Antibody recognition of a YchJ-like NTF2-like domain

The target is a YchJ-like middle NTF2-like domain-containing protein from Campylobacterota, and the sequence used here may represent just one domain of it.

Target sequence: MNPEELMRSRYEAFVKEDWNYLAKTSIHQTVEDLSHPTSIEWLKLDVIDVIEDSVEFKAYYRENGKINVLHEKSKFVKIDNIWKYLDGELFNTKIERNESCPCGSGKKFKKCCG

The site spans several beta strands and the loops and helices beside them, and it mixes aliphatic, aromatic and charged side chains. The binder is an antibody Fv, the paired variable domains of a heavy and a light chain.

Starting design: VH: QVQLVQSGAEVKKPGSSVKVSCKASGGNKLFRAISWVRQAPGQGLEWMGSIDMGIGKANYAQKFQGRVTITADESTSTAYMELSSLRSEDTAVYYCARRDYRKFAHWGQGTLVTVSS VL: DIQMTQSPSSVSASVGDRVTITCRASQGIIYLLNWYQQKPGKAPKLLIYAAYLLRSGVPSRFSGSGSGTDFTLTISSLQPEDFATYYCQQYYSGFTFGQGTKVEIK

Predicted structure:
């Protein structure tokens, strides 16, 4: 499993709230650190860039009726020939008004959930 | 732009308490922990504790357990740190910081607390 | 608590010099170490996370290396704006900072 495949599997684990999988596939994350309120609805994942040990992505979510984006450049490390999530840099990214709405309506964000 | 704005400087007597506020604005809506770090004059940085702004759960460095109380008001996006039984050694600049995961990427301007008789 | 010990306590250097600061953890922390820069009267500024990952916007003359217990921050060619105090910080278990290394102009 390469870094992109690992990141995509971890996104699915977030969607399923599989905290044990997330802890197991990271260097230091624990179930206690990872578990959070279930008020978040993950909408879609866009992979922006993939380099050997890094994956940049945007993960769109709804919380309290408002759509936001988690924009992260994730870094991975190989331990005993197994890739694990190391850490990431978060960006303060805003959803552009004219981009397609992350909810999947087919409308521009400003005309839908914006 | 994540911004953290702290309450103003305070002068306190030994044995009293101080409560410093930290109002957060901007940034992502996940990973809402606010941490408190102090720095005595001419000294290094010392982590005191953190609070998750959404859940309201705080955790503390062992050194400060029992003397520090960290609270949050999610409706105003404000965290508070209260340090009791003040001593002259507690004279310091108190910073709040917001974590991106477990790194202190965003810091408030600092609040000077002077403890003198 | 994991203790973080920095060396040297201070270094006197000229513009253009290569500066190396070390940080030792009292137990293994894998790569879970950050480096901060602090100028007088200012809050600390995150430079490096996960021992070697440079934060966006930080000049490439800064680099970090190490794993386990021994870590290094290197400034390849010191600039006037780099005179500051530098701190390491572990995040393996809780958060503890090194005591700081002051970089001064010679």
């Amino acid at each position: 499993m390469n870094p992109e495949e690992l990141m995509r599997s971890r996104y699915e684990a977030f969607v399923k709230e599989d905290w044990n999988y997330l802890a197991k596939t990271s260097i230091h994350q624990t179930v206690e650190d990872l578990s959070h309120p279930t008020s978040i609805e993950w909408l879609k994942l866009d992979v922006i860039d993939v380099i050997e040990d890094s994956v940049e992505f945007k993960a769109y979510y709804r919380e309290n009726g408002k759509i936001n984006v988690l924009h992260e450049k994730s870094k991975f490390v190989k331990i005993d020939n197994i890739w694990k999530y190391l850490d990431g840099e978060l960006f303060n990214t805003k959803i552009e008004r004219n981009e397609s709405c992350p909810c999947g309506s087919g409308k521009k964000f400003k005309k839908c959930c914006g | 732009q994540v911004q953290l704005v702290q309450s103003g400087a305070e002068v306190k007597k030994p044995g009293s308490s101080v409560k410093v506020s930290c109002k957060a604005s901007g940034g992502n809506k996940l990973f809402r922990a606010i941490s408190w770090v102090r720095q005595a004059p001419g000294q290094g940085l010392e982590w005191m504790g953190s609070i998750d702004m959404g859940i309201g759960k705080a955790n503390y460095a062992q050194k400060f357990q029992g003397r520090v109380t960290i609270t949050a008001d999610e409706s105003t996006s404000t965290a508070y740190m209260e340090l009791s039984s003040l001593r002259s050694e507690d004279t310091a600049v108190y910073y709040c910081a917001r974590r991106d995961y477990r790194k202190f990427a965003h810091w408030g301007q600092g609040t000077l607390v002077t403890v003198s008789s | 608590d994991i203790q973080m010990t920095q060396s040297p306590s201070s270094v006197s250097a000229s513009v253009g010099d290569r500066v190396t600061i070390t940080c030792r953890a009292s137990q293994g922390i894998i790569y879970l170490l950050n480096w901060y820069q602090q100028k007088p009267g200012k809050a600390p500024k995150l430079l490096i996370y996960a021992a070697y990952l440079l934060r966006s916007g930080v000049p490439s003359r800064f680099s970090g290396s190490g794993s386990g217990t021994d870590f290094t921050l290197t400034i390849s060619s010191l600039q006037p704006e780099d005179f500051a105090t530098y701190y390491c910080q572990q995040y393996y278990s809780g958060f503890t900072f090194g005591q700081g290394t002051k970089v001064e102009i010679k």

Nothing here rests on a binding measurement; every structure and every effect is a prediction. Residues are numbered sequentially along each chain, not by an antibody scheme. Those labelled heavy-chain or light-chain belong to the binder, and the rest to the target. Each round tests one mutation against the current lead, the best design so far, which is initially the starting design.

The first round changes heavy-chain tyrosine 101 to lysine, in CDR-H3, and the predicted effect is negative. The tyrosine hydrogen-bonds to the target's Glu72 and packs against both that residue and Leu90. Lysine could in principle pair with the glutamate, but the variant has no reliably modelled binding position. A flexible charged chain is probably a poor substitute for a ring that offers a broad surface and a hydroxyl together.

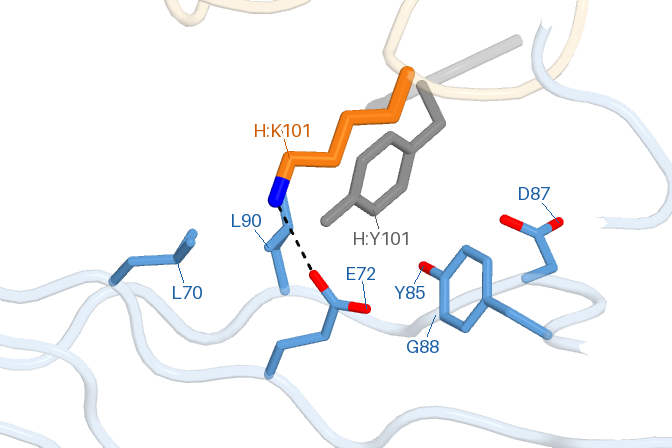
Heavy-chain tyrosine 101 to lysine, with the old side chain in gray, the new one in orange and target residues, including Glu72 and Leu90, in blue. These views use one predicted model apiece and draw its polar contacts as dashes; only those that persist from model to model count as bonds in the text.

With heavy-chain leucine 30 to serine, in CDR-H1, predicted affinity is lower. The leucine rests on a hydrophobic patch formed by the target's Ile40, Trp42, Tyr61 and Leu70. Serine is small and polar, and would presumably leave much of this patch uncovered, although the variant's placement is too uncertain to show it.

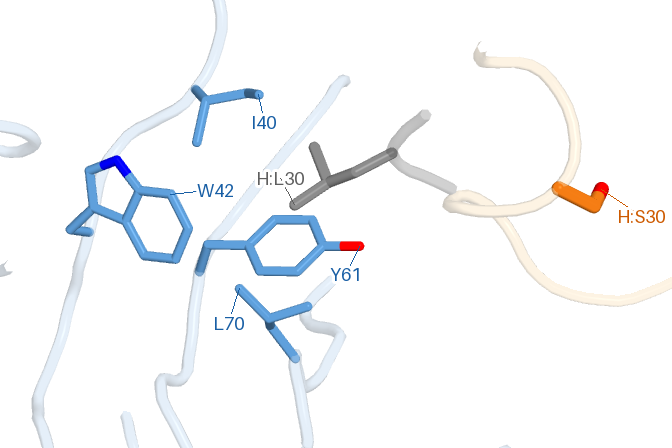
Heavy-chain leucine 30 to serine, laid onto the earlier design's pose, beside target Ile40, Trp42, Tyr61 and Leu70.

Next door, heavy-chain lysine 29 to threonine improves the modelled interface greatly. The lysine only grazes the target's Tyr61, Glu63 and Asn68, and the threonine grazes just Glu63. The gains appear elsewhere in the loop: heavy-chain Asn28 now meets Asn68, while heavy-chain Arg32 packs against Leu90 and hydrogen-bonds to the backbone of Phe91. The shorter, branched side chain may let CDR-H1 settle more closely onto the target. This variant becomes the current lead.

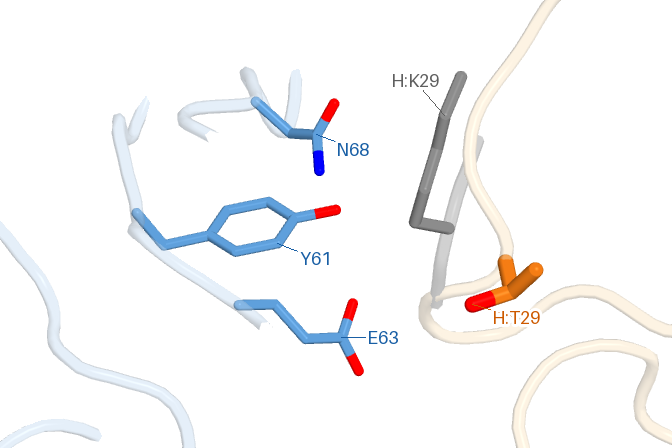
Heavy-chain lysine 29 to threonine, with target Tyr61, Glu63 and Asn68.

In CDR-L1, light-chain isoleucine 30 to methionine has a strongly negative predicted effect. The isoleucine lies against the target's Ile27. The methionine turns up on Ile40, Trp42 and Tyr61, the patch previously held by the heavy chain, because the whole antibody docks differently. A compact, branched side chain may help to define the original arrangement, though the contacts alone do not explain so large a move.

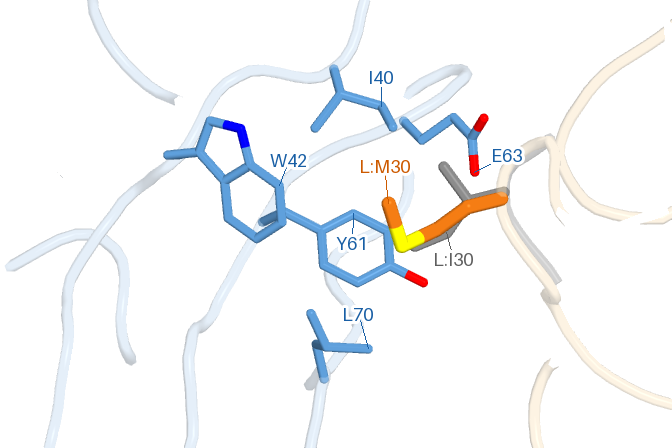
Light-chain isoleucine 30 to methionine, with the old binder laid onto the new pose, near target Ile40, Trp42 and Tyr61.

The modelled interface deteriorates sharply when the mutation is light-chain leucine 32 to phenylalanine. Leucine packs against the target's His28, whereas the phenylalanine only brushes Leu70 in a shifted complex. Heavy-chain Tyr101 picks up a contact with Gln29, but heavy-chain Val2 loses Asn92 and heavy-chain Asn28 loses both Tyr61 and Asn68. The likely reading is that there is too little room beside His28 for the larger ring.

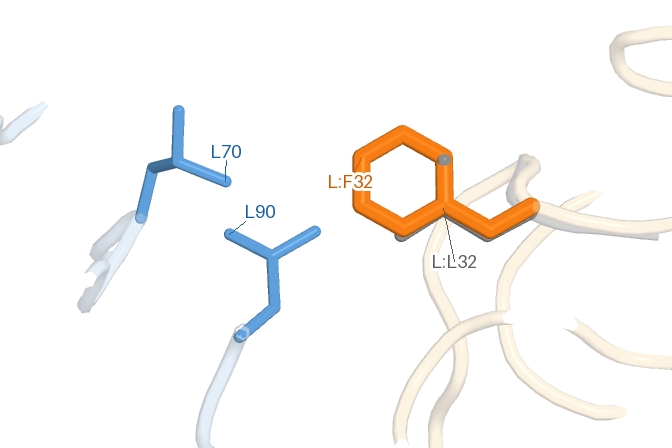
Light-chain leucine 32 to phenylalanine, with the old binder laid onto the new pose, near target Leu70 and Leu90.

Light-chain tyrosine 49 to phenylalanine, a framework mutation, lowers predicted affinity. Both rings lie along the target's Asp87, Gly88 and Glu89, so the local contacts do not account for the loss. CDR-H1 rearranges, however. Heavy-chain Thr29 gains hydrogen bonds to Tyr61 and Glu63 and heavy-chain Leu30 reaches Leu70, while heavy-chain Asn28, Phe31 and Arg32 lose their packing against Asn68, Phe14 and Leu90, respectively. The hydroxyl may simply suit this acidic stretch better than a bare ring.

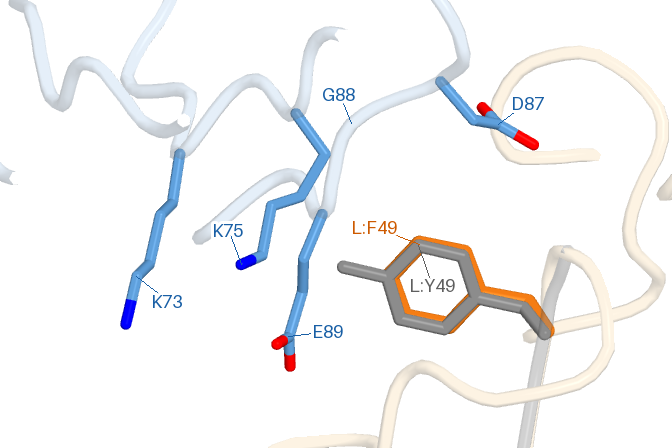
Light-chain tyrosine 49 to phenylalanine, with target Asp87, Gly88 and Glu89.

For the same exchange in CDR-L3, light-chain tyrosine 91 to phenylalanine, predicted affinity is far lower. This tyrosine hydrogen-bonds to the target's Asp87, which phenylalanine cannot do, and the variant cannot be docked with confidence. Since the two side chains differ only by the hydroxyl, that bond is probably an important anchor.

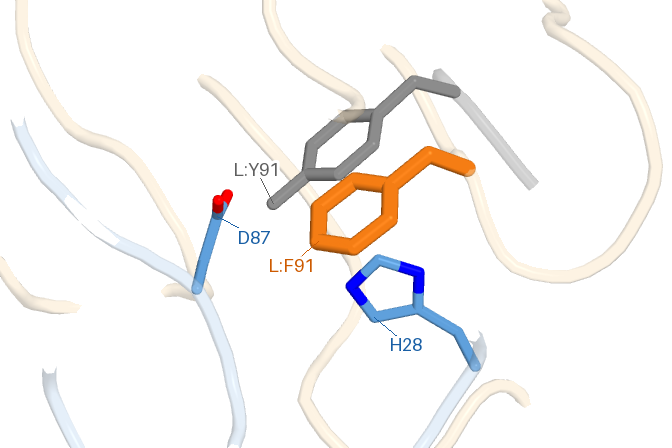
Light-chain tyrosine 91 to phenylalanine, with target His28 and Asp87.

Back in CDR-H1, heavy-chain arginine 32 to tyrosine makes the modelled interface deteriorate severely. In the current lead the arginine packs against the target's Leu90 and hydrogen-bonds to the backbone of Phe91. No dependable arrangement emerges with tyrosine. Arginine combines a flexible hydrocarbon stem with a hydrogen-bonding tip, and a rigid ring may be unable to reproduce that reach.

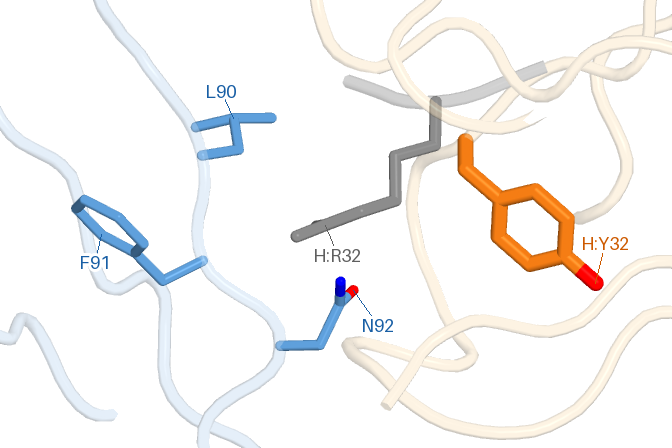
Heavy-chain arginine 32 to tyrosine, laid onto the earlier design's pose, beside target Leu90, Phe91 and Asn92.

The predicted effect of heavy-chain tyrosine 101 to valine is strongly negative. Valine has no group to bond with the target's Glu72 and much less surface to offer Leu90, and the complex is again uncertain. Taken with the lysine variant, this suggests that neither positive charge nor hydrophobicity alone can replace the tyrosine.

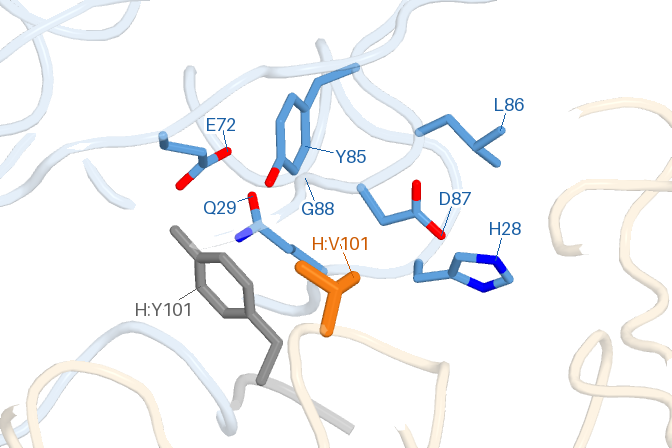
Heavy-chain tyrosine 101 to valine, with target residues including Glu72, Tyr85 and Asp87.

Changing light-chain tyrosine 92 to serine, in CDR-L3, gives higher predicted affinity. The tyrosine packs against the target's His28 and makes a backbone hydrogen bond to it, while the serine keeps no persistent contact. Lost contacts cannot themselves explain a gain, but the bulky ring may have been crowding the histidine's loop. The serine joins heavy-chain Thr29 in the current lead.

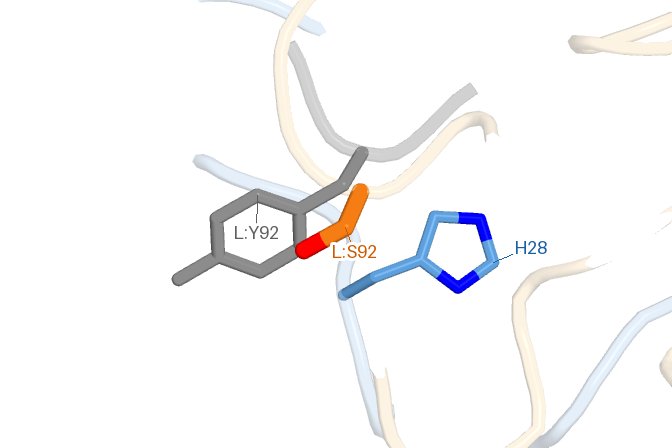
Light-chain tyrosine 92 to serine, with target His28.

Heavy-chain leucine 30 to phenylalanine brings a large fall in predicted affinity. The ring keeps the leucine's contacts with the target's Ile40, Trp42 and Tyr61 and adds Leu70, but its neighbours change partners. Heavy-chain Phe31 moves from Phe14 to Leu90, and heavy-chain Arg32 gives up Leu90 and the Phe91 backbone for a salt bridge with Glu63. With serine also unfavorable, the position seems to need a hydrophobic group large enough to cover the patch without displacing the loop.

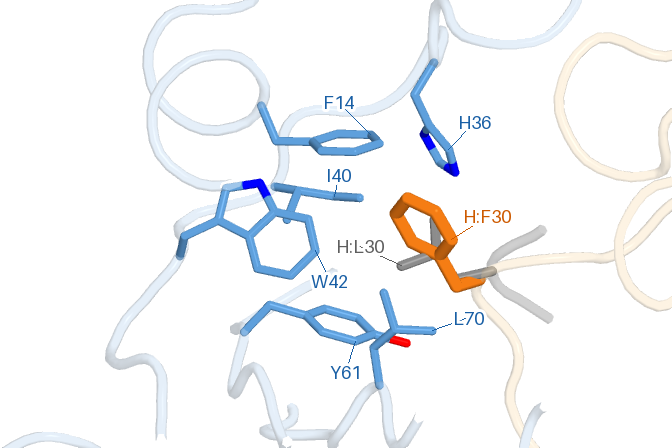
Heavy-chain leucine 30 to phenylalanine, with target Phe14, Ile40, Trp42, Tyr61 and Leu70.

In CDR-L2, light-chain arginine 55 to asparagine has a large negative predicted effect. The arginine makes only glancing contact with the target's Glu89, yet the asparagine variant finds no trustworthy binding position. So light a contact explains little. Positive charge near the acidic Asp87 and Glu89 may matter even without a direct salt bridge.

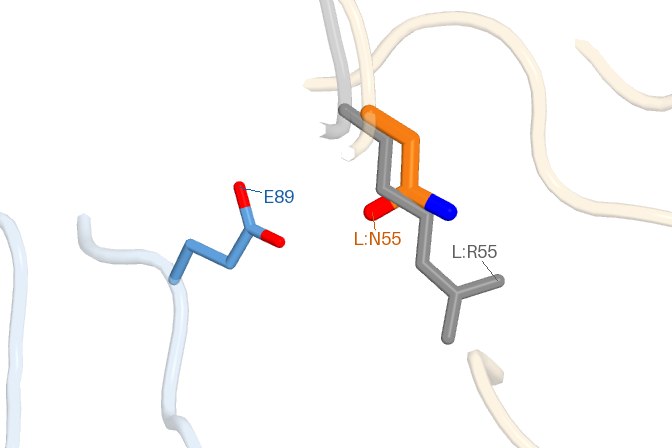
Light-chain arginine 55 to asparagine, laid onto the earlier design's pose, beside target Glu89.

With light-chain leucine 32 to glycine, the modelled interface improves. Glycine scarcely reaches the target's His28, against which the leucine packed, but three other residues close in. Heavy-chain Arg102 hydrogen-bonds to the histidine's backbone, the backbone of light-chain Ile30 forms another hydrogen bond with His28, and light-chain Tyr91 packs against it. Removing the side chain apparently makes room for these contacts, which fits the earlier result with phenylalanine. The glycine is carried forward into the current lead.

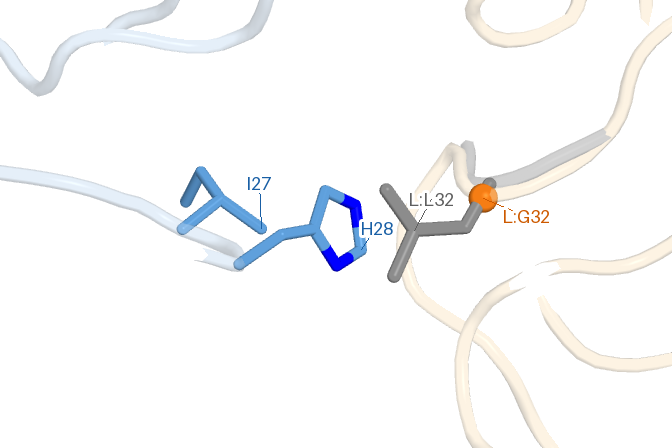
Light-chain leucine 32 to glycine, with target Ile27 and His28.

Predicted affinity is lower for light-chain tyrosine 49 to lysine. The ring's packing against the target's Asp87 and Gly88 is exchanged for a salt bridge with Glu89, and heavy-chain Tyr101 and Lys103 gain packing against Gly88 and Asp87, respectively. However, light-chain Ser56 loses its backbone hydrogen bond to Glu89, and light-chain Tyr91 loses its bond to Asp87. The new ion pair seems not to repay that disruption, and tyrosine remains preferred over both replacements.

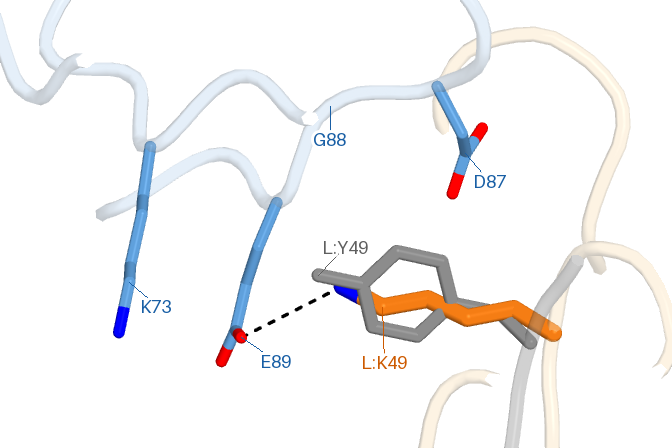
Light-chain tyrosine 49 to lysine, with target Lys73, Asp87, Gly88 and Glu89.

The modelled interface deteriorates with light-chain serine 92 to glutamine. In the current lead the serine just skims the target's His28, whereas the longer glutamine packs against it, as the original tyrosine did. Both compare poorly with serine, which suggests that pressing on the histidine from this position is a liability.

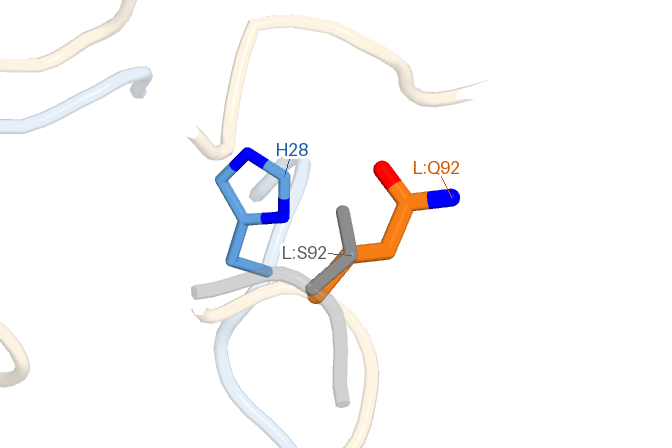
Light-chain serine 92 to glutamine, with target His28.

Light-chain arginine 55 to lysine leaves predicted affinity essentially unchanged, and the current lead keeps its arginine. Each side chain makes only marginal contact with the target's Glu89. Since lysine is tolerated and asparagine is not, a long, positively charged side chain appears to matter more than arginine's particular head group.

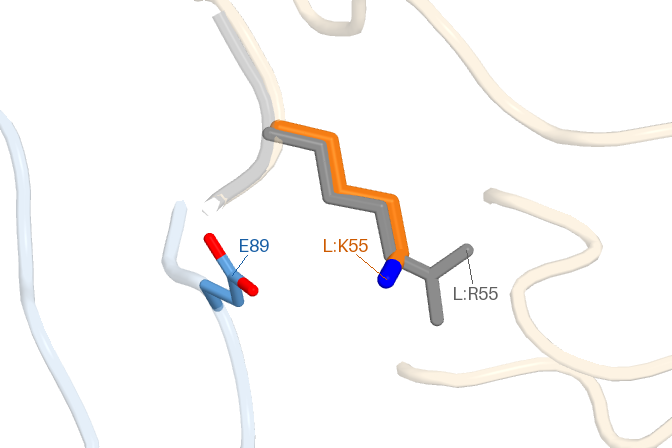
Light-chain arginine 55 to lysine, with target Glu89.

For heavy-chain arginine 32 to leucine, the predicted effect is heavily negative. The arginine lies against the target's Leu90, a seemingly natural partner for another leucine, but the antibody adopts a different orientation in which the new side chain has no lasting contact. As with tyrosine, the loss of arginine's reach or charge may be responsible; these variants cannot separate the two.

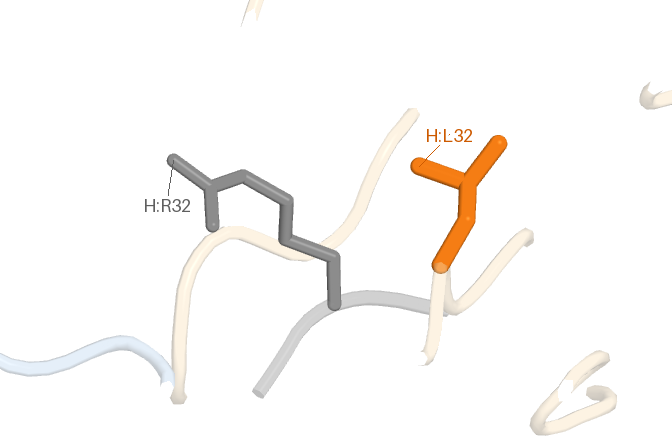
Heavy-chain arginine 32 to leucine, with the old binder laid onto the new pose and no target residue close enough to be drawn.

Light-chain serine 92 to asparagine has a roughly neutral predicted effect, so the serine stays. Both residues merely skim the target's His28. Asparagine carries the same amide as glutamine on a shorter stem, which points to length, more than chemistry, as the constraint here.

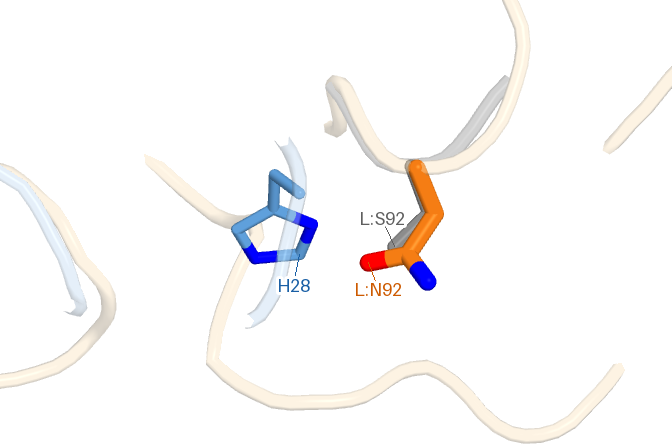
Light-chain serine 92 to asparagine, with target His28.

The best design overall carries three mutations: heavy-chain lysine 29 to threonine, light-chain tyrosine 92 to serine and light-chain leucine 32 to glycine. Its predicted affinity is far higher than that of the starting design, and its interface is modelled with confidence.

Final design: VH: QVQLVQSGAEVKKPGSSVKVSCKASGGNTLFRAISWVRQAPGQGLEWMGSIDMGIGKANYAQKFQGRVTITADESTSTAYMELSSLRSEDTAVYYCARRDYRKFAHWGQGTLVTVSS VL: DIQMTQSPSSVSASVGDRVTITCRASQGIIYGLNWYQQKPGKAPKLLIYAAYLLRSGVPSRFSGSGSGTDFTLTISSLQPEDFATYYCQQYSSGFTFGQGTKVEIK

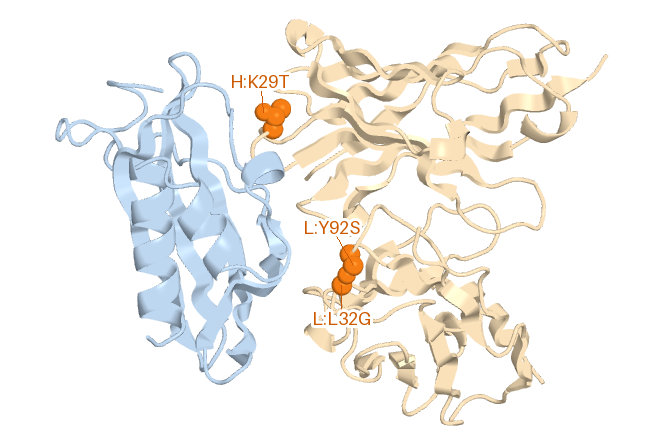
The whole final complex, with the target in pale blue, the binder in pale orange and the side chains that differ from the start as orange spheres.

Against this target, the predictions favor a medium-sized aliphatic residue, leucine, at heavy-chain position 30 over the Ile40, Trp42 and Tyr61 patch, with threonine in preference to lysine just before it. Around the target's Leu90 they favor heavy-chain Arg32 and Tyr101, the latter also bonding to Glu72. The acidic stretch from Asp87 to Glu89 is best met by tyrosines at light-chain positions 49 and 91 and by arginine or lysine at light-chain position 55. Heavy-chain Lys103 and Arg102 form salt bridges with Asp87 and Asp33, and light-chain Tyr31, Ala50 and Tyr52 cover Leu86, although none of these was varied.

Around the target's His28, the predictions favor space: glycine at light-chain position 32 and serine or asparagine at light-chain position 92, with isoleucine kept at light-chain position 30 against Ile27. They disfavor bulk beside that histidine, a much smaller or an aromatic residue at heavy-chain position 30, removal of the light-chain tyrosine hydroxyls tested, and loss of the basic side chains at heavy-chain position 32 and light-chain position 55. All three retained mutations shorten a side chain, and in the models an added contact is no advantage when it unsettles those around it.